# Mutating a nanobody against Pneumocystis TRM112

The target is the multifunctional methyltransferase subunit TRM112 from Pneumocystis: MKLLTANFLQCVVKKCQSNSKSYPLKFENVHIVQKTLDFNPEFLLNIISRVDWKAFILTLEELFGKVTIPYEKPELTIDEVDLLQELHKLLIETQVMEGNLICRNCNHIYPIKEGIPNFLLSEYEI

The starting binder is a nanobody: EVQLVESGGGLVQAGGSLRLSCVASGITISDHLVAWYRQPPGNERDWVATIFKDETDYADSVKGRFTVSRDNAKNTLYLQMNSLEPEDTATYYCWDFDNDIWGQGTLVTVSS

Folding the sequences together gives this model.
């Protein structure tokens, strides 16, 4: 699972979806890999407009204990090659293969296996 | 297993139109970030358009000429291409961002 995907996810328990603690989900016990993928700066510029930057910073702090990008979302152009390459590395090439996503509101656990998060609720969990 | 299958490519005159299809299986396409890319002959893949949660974005080179749409009942993504130019000649791919899965591609050739 790419870190960009995690930025788009929230708790799917119905009562949580209106609660601000349903987003972002917290990572727990993760196995992370770096996967080299083709850099496309035009795609990256367009998708960055959809990123919740505050949530992304929180995710980086929780996973790595450090933040290598500006704490406030900068104005980005195609000429900002070094920053776009770092964002590509963090958002697209940094992938969680195993672990858990946890709702901060209800503590529901969404397991990640082979890079795929499981958001299916059982009948007992609805 | 996730699978994407593109179709609708072919030969078209400059100024013409084509509609490409991408049929998905193993995912519900409306829940995913899905994109169109193209690979011109001898070049790298270029991003064309994205759809996610009914919001669409386009590369500057195709904005105003190309339109992405989705038919959720058919689990199908479309690319409507209008006012085609020779520079639009490429193999067109659909891509599921979430699974990092590509289709086989469909060739579009635009003649002058």
């Amino acid at each position: 699972m790419k870190l960009l995907t995690a930025n788009f996810l929230q708790c799917v328990v119905k009562k949580c979806q209106s609660n601000s603690k349903s987003y972002p989900l917290k990572f727990e016990n993760v196995h992370i890999v770096q996967k080299t993928l083709d850099f496309n700066p035009e795609f990256l510029l367009n998708i960055i407009s959809r990123v919740d930057w505050k949530a992304f910073i929180l995710t980086l702090e929780e996973l790595f204990g450090k933040v290598t990008i500006p704490y406030e979302k900068p104005e980005l152009t195609i000429d900002e090659v070094d920053l776009l390459q770092e964002l590509h590395k963090l958002l697209i090439e940094t992938q969680v293969m195993e672990g858990n996503l946890i709702c901060r509101n209800c503590n529901h656990i969404y397991p990640i296996k082979e890079g795929i998060p499981n958001f299916l609720l059982s009948e007992y969990e609805i | 297993e996730v699978q994407l299958v593109e179709s609708g490519g072919g030969l078209v005159q400059a100024g013409g139109s084509l509609r490409l299809s991408c049929v998905a299986s193993g995912i519900t396409i409306s829940d995913h970030l899905v994109a169109w890319y193209r690979q011109p002959p001898g070049n790298e893949r270029d991003w064309v358009a994205t759809i996610f949660k009914d919001e669409t974005d386009y590369a500057d080179s195709v904005k105003g000429r190309f339109t992405v749409s989705r038919d959720n009942a058919k689990n199908t993504l479309y690319l409507q291409m209008n006012s085609l130019e020779p520079e639009d000649t490429a193999t067109y791919y659909c891509w599921d961002f979430d699974n990092d899965i590509w289709g086989q591609g469909t060739l579009v050739t635009v003649s002058s």

The site includes two helical stretches of the target, one carrying L4, T5 and F8, the other E42, F43, N46, I47 and R50. Loops add K2 and the segment from I116 to S122. At the start, the binder's CDR3 sits against K2, L4, T5 and F43, its CDR2 meets F8 and R50, and its framework W47 rests on E42, F43 and N46.

Nanobody numbering simply runs along the sequence. All structures and outcomes here are computed, and none has been measured.

## Trial 1: T50Y

My guess is that T50Y, in CDR2, strengthens binding. The threonine only grazes the target's F43, while tyrosine lies against F43, I47 and R50. The binder's D57 loses its salt bridge to R50 and E55 trades a backbone hydrogen bond there for packing, but the ring's wider coverage seems to outweigh that. This design becomes the current lead.

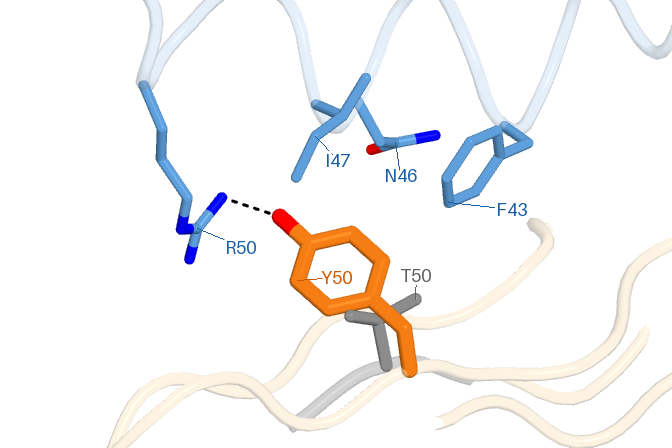
T50Y beside the target's F43, N46, I47 and R50, with the old side chain gray, the new one orange and target residues blue. Each close-up shows one of several predicted models, with close polar atoms joined by dashes; the text follows the consensus of the predictions, so the two can differ.

## Trial 2: F97L

Following F97L, in CDR3, the binder is predicted to bind more weakly. Phenylalanine packs against the target's K2, L4, F43 and I92, and its backbone hydrogen-bonds to K2. Leucine keeps only L4, so it probably fills less of this patch. The current lead stays.

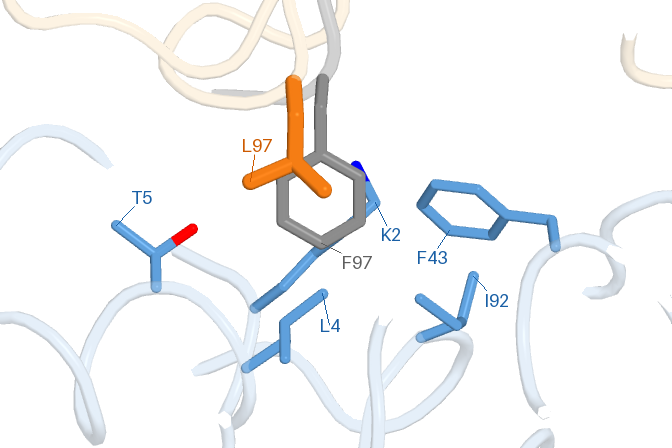
F97L with the target's K2, L4, T5, F43 and I92.

## Trial 3: D57M

D57M, in CDR2, leaves predicted binding flat against the current lead. Aspartate and methionine both rest on the target's N46, suggesting that this contact needs no charge. The mutation is not kept.

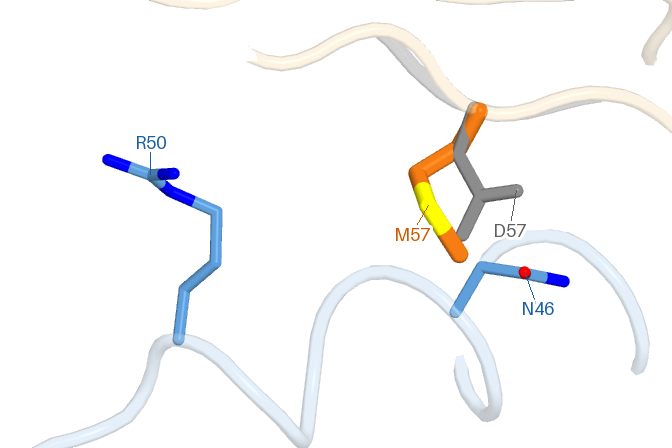
D57M near the target's N46 and R50.

## Trial 4: E55Q and D98Y

For the binder carrying E55Q in CDR2 and D98Y in CDR3, the modelled association is strongly disfavored relative to the current lead. E55 had a salt bridge with the target's R50, and D98 just brushed T5. No reliable bound structure emerges, so lost charge and added bulk cannot be told apart as causes. Both are dropped.

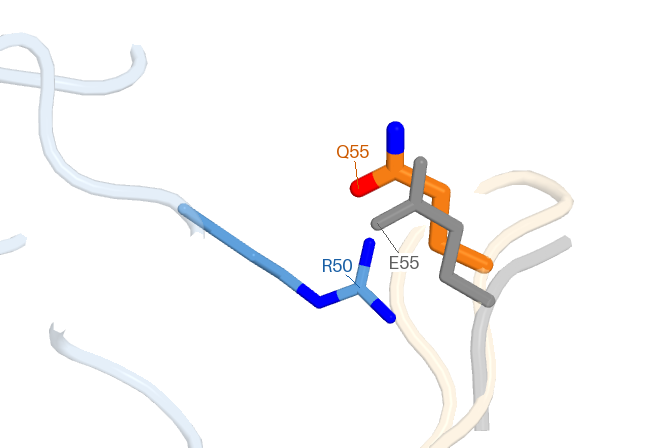
E55Q beside the target's R50.

## Trial 5: D57M and F97L

I expect D57M with F97L to weaken binding. M57 keeps the contact with the target's N46. L97 holds K2 and F43 this time but loses L4 and I92, while the binder's W95 gains K2 and its Y50 slips off R50. The single mutations point to leucine as the likely cost, and neither is kept.

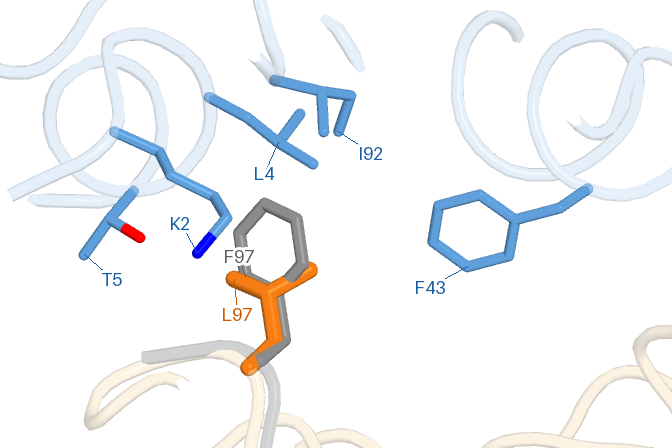
F97L among the target's K2, L4, T5, F43 and I92.

## Trial 6: Y50I and D98S

With Y50I and D98S, the binder is predicted to bind far more weakly. The pair replaces the ring covering the target's F43, I47 and R50 and the aspartate near T5, and leaves no dependable pose. Losing the ring is a plausible cause, though not an isolated one. The current lead stands.

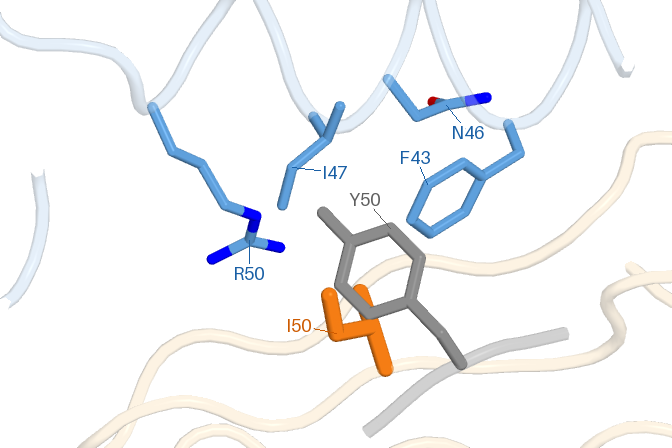
Y50I facing the target's F43, N46, I47 and R50.

## Trial 7: F97W

F97W sends predicted binding far below the current lead. The binder has no convincing placement, and the mutation is discarded. Tryptophan may be too bulky for the space phenylalanine occupies among the target's K2, L4, F43 and I92.

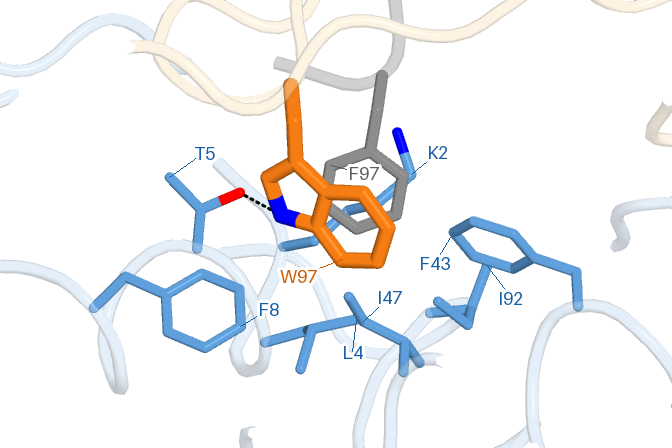
F97W with the target's K2, L4, T5, F8, F43, I47 and I92.

## Trial 8: F97G

For the binder carrying F97G, computed association is heavily disfavored. Glycine has no side chain to lay against the target's L4 and F43, and it may loosen CDR3 as well. No trustworthy complex appears, and F97 stays.

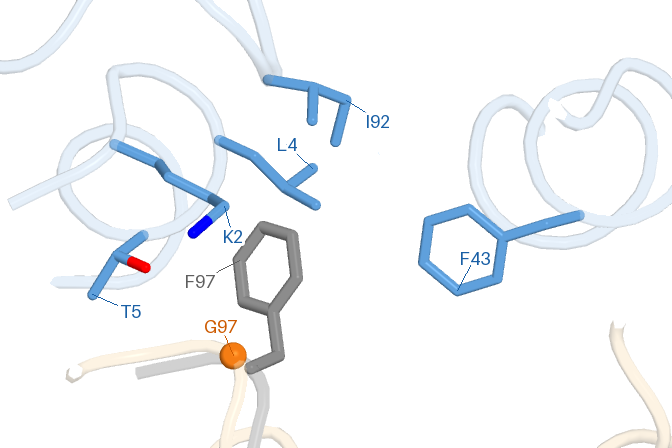
F97G beside the target's K2, L4, T5, F43 and I92.

## Trial 9: E55N

My guess is that E55N leaves binding about unchanged. Asparagine still packs against the target's R50, with a hydrogen bond replacing the salt bridge. A neutral polar group apparently serves as well as a charge, but the current lead keeps E55.

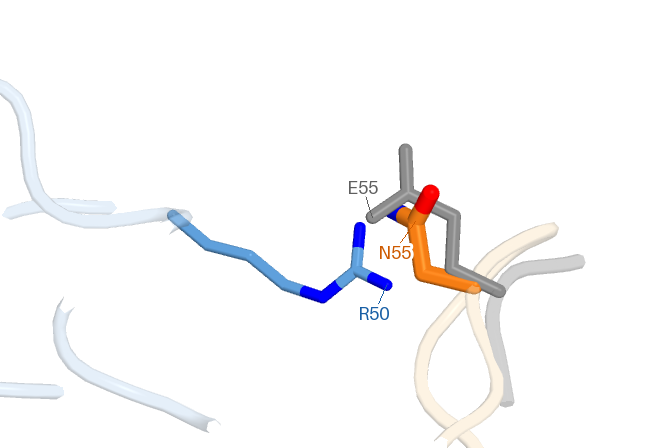
E55N next to the target's R50.

## Trial 10: T56I and F97Y

Following T56I in CDR2 and F97Y, the binder is expected to bind about as strongly as before. Position 56 has no lasting target contact either way. Y97 keeps the target's K2 and L4, gives up F43 and I92, and adds hydrogen bonding to T5, while the binder's L33 loses I47. Polar gains may offset lost packing. Neither mutation is carried forward.

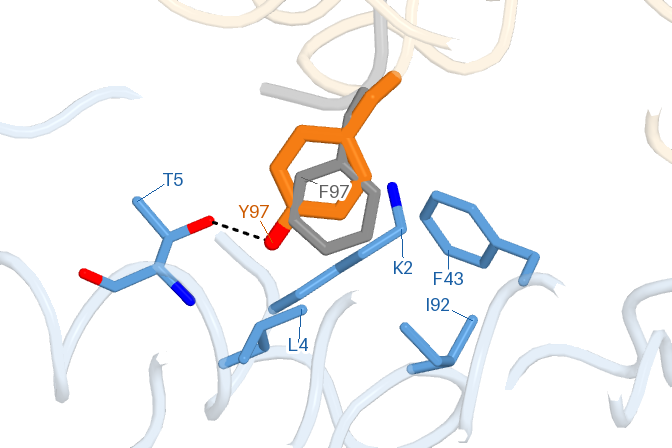
F97Y with the target's K2, L4, T5, F43 and I92.

## Trial 11: D57N and F97D

D57N with F97D brings predicted binding down, and both are set aside. N57 still touches the target's N46, but D97 exchanges all of phenylalanine's contacts for packing and hydrogen bonding with T5. The binder's L33 moves from F43 to F8, and its Y50 leaves R50 and bonds to the N46 backbone. A small charged group likely suits this greasy patch poorly, although the pair is not separated.

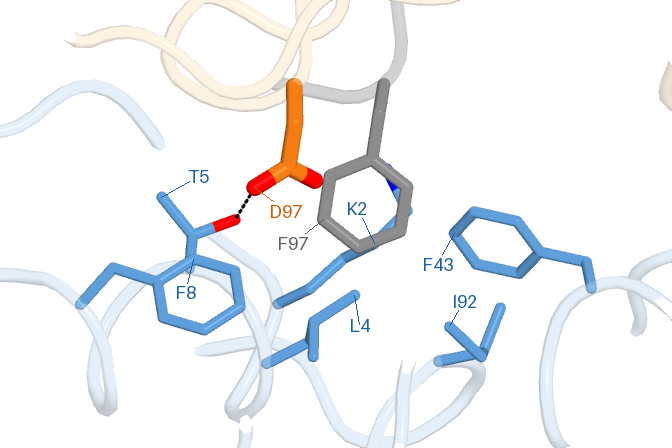
F97D among the target's K2, L4, T5, F8, F43 and I92.

## Trial 12: Y58L

For the binder carrying Y58L, in CDR2, modelled association is on par with the current lead. Tyrosine only skims the target's N46 and leucine makes no consistent contact, so little seems at stake. Y58 stays.

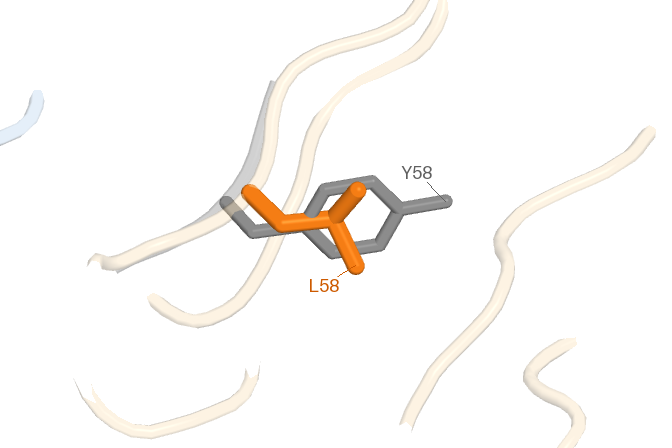
Y58L, with no target residue close enough to draw.

## Trial 13: F52T

I expect F52T, in CDR2, to weaken binding sharply. F52 packs against the target's F8, and with threonine no reliable pose is found. A short polar side chain probably cannot replace that contact between rings, so F52 remains.

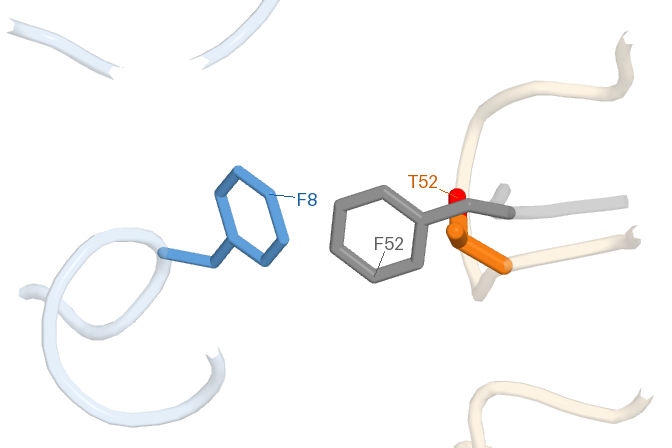
F52T opposite the target's F8.

## Trial 14: F97I

After F97I, the binder is predicted to bind much more weakly, and the current lead holds. No credible pose replaces phenylalanine's fit against the target's K2, L4, F43 and I92. Isoleucine fares worse than its isomer leucine, perhaps because branching next to the backbone fits badly here.

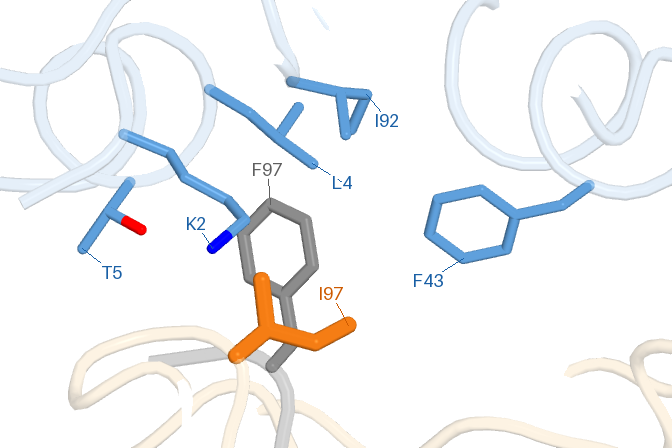
F97I near the target's K2, L4, T5, F43 and I92.

## Trial 15: N99V

N99V, in CDR3, moves predicted binding up, and this design becomes the current lead. Asparagine barely reaches the target's I116 and valine has no steady contact, so the contacts do not explain the gain.

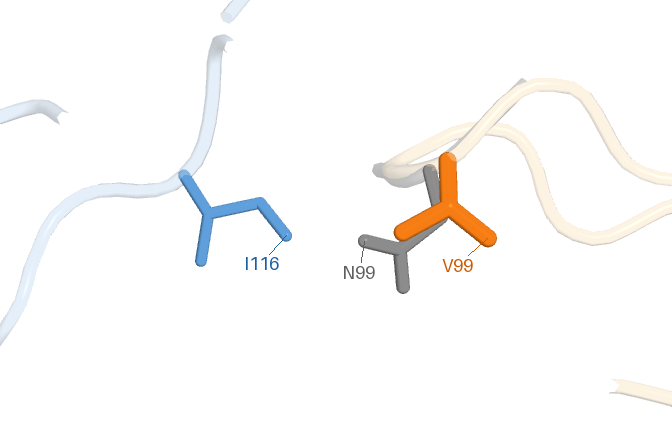
N99V near the target's I116.

## Trial 16: F97L and D98P

For the binder carrying F97L and D98P, predicted association is strongly favored over the current lead. L97 keeps the target's L4, gives up K2, F43 and I92, and gains F8 and a backbone hydrogen bond to T5. P98 packs on T5, which aspartate only brushed. In CDR1, G26 now hydrogen-bonds to the target's S122 and I27 packs on L121, though L33 loses F43.

Proline restricts the backbone and may set CDR3 in a shape that suits leucine. But D98P is never tried alone, and the earlier F97L designs lacked V99, so the credit goes to the combination. Both mutations join the current lead.

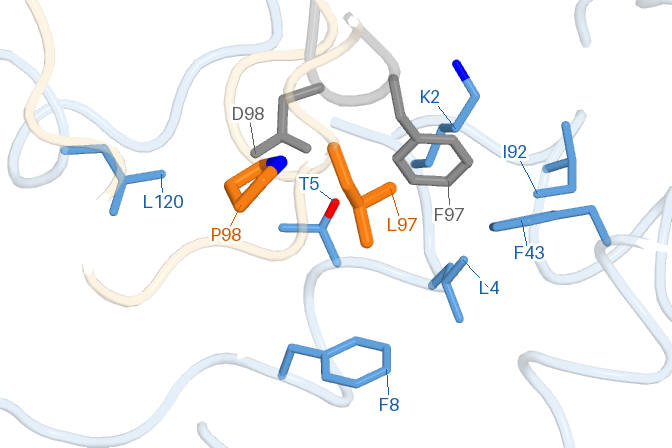
F97L and D98P with the target's K2, L4, T5, F8, F43, I92 and L120.

## Trial 17: D57Q

My guess is that D57Q leaves binding essentially unchanged. Glutamine rests on the target's N46 just as aspartate does, again suggesting a tolerant position. It is not adopted.

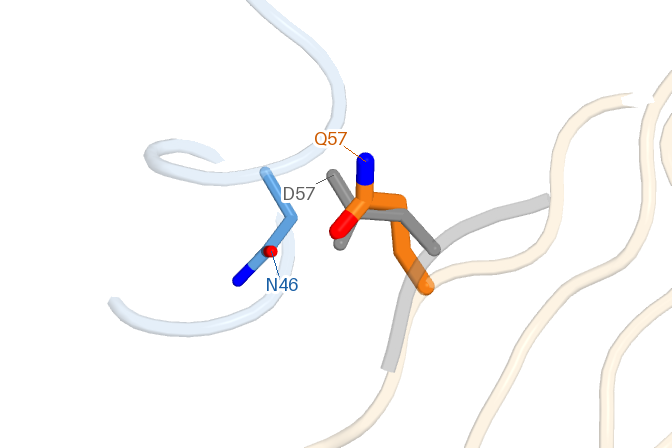
D57Q beside the target's N46.

## The final design

The best design comes from trial 16 and carries T50Y, F97L, D98P and N99V: EVQLVESGGGLVQAGGSLRLSCVASGITISDHLVAWYRQPPGNERDWVAYIFKDETDYADSVKGRFTVSRDNAKNTLYLQMNSLEPEDTATYYCWDLPVDIWGQGTLVTVSS

It is predicted to bind far better than the start, with a confidently modelled interface. In this complex the binder's V99 packs against the target's I116 and L120, its H32 meets L120, and its D100 forms a salt bridge with K2.

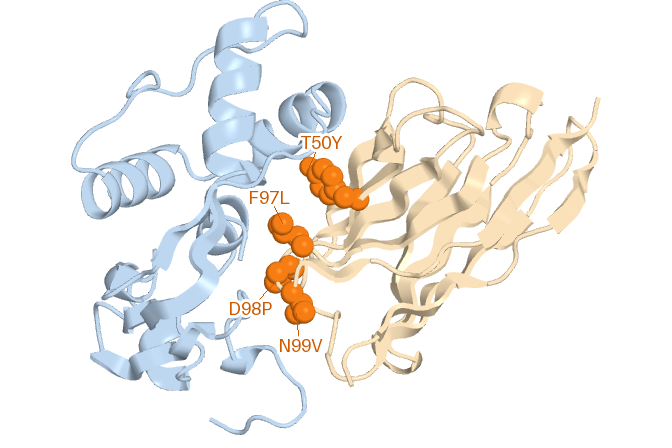
The final complex, with the target pale blue, the binder pale orange and the mutated side chains as orange spheres.

## What this target wants

The predictions favor aromatic cover for the target's helices: binder Y50 across F43, N46, I47 and R50, and F52 against F8. The binder's W47 and W95 also pack on F43, though neither is varied.

In CDR3 they favor L97, P98 and V99 together, covering the target's L4, T5, F8, I116 and L120, with CDR1 reaching L121 and S122. Without that combination, phenylalanine suits position 97 better than leucine, and tyrosine looks comparable. Binder position 55 can meet R50 with either glutamate or asparagine, while 57 and 58 appear tolerant.

The predictions argue against threonine at 52 and against tryptophan, glycine, isoleucine and probably aspartate at 97. They also disfavor the pairs E55Q with D98Y and Y50I with D98S, without showing which member is responsible.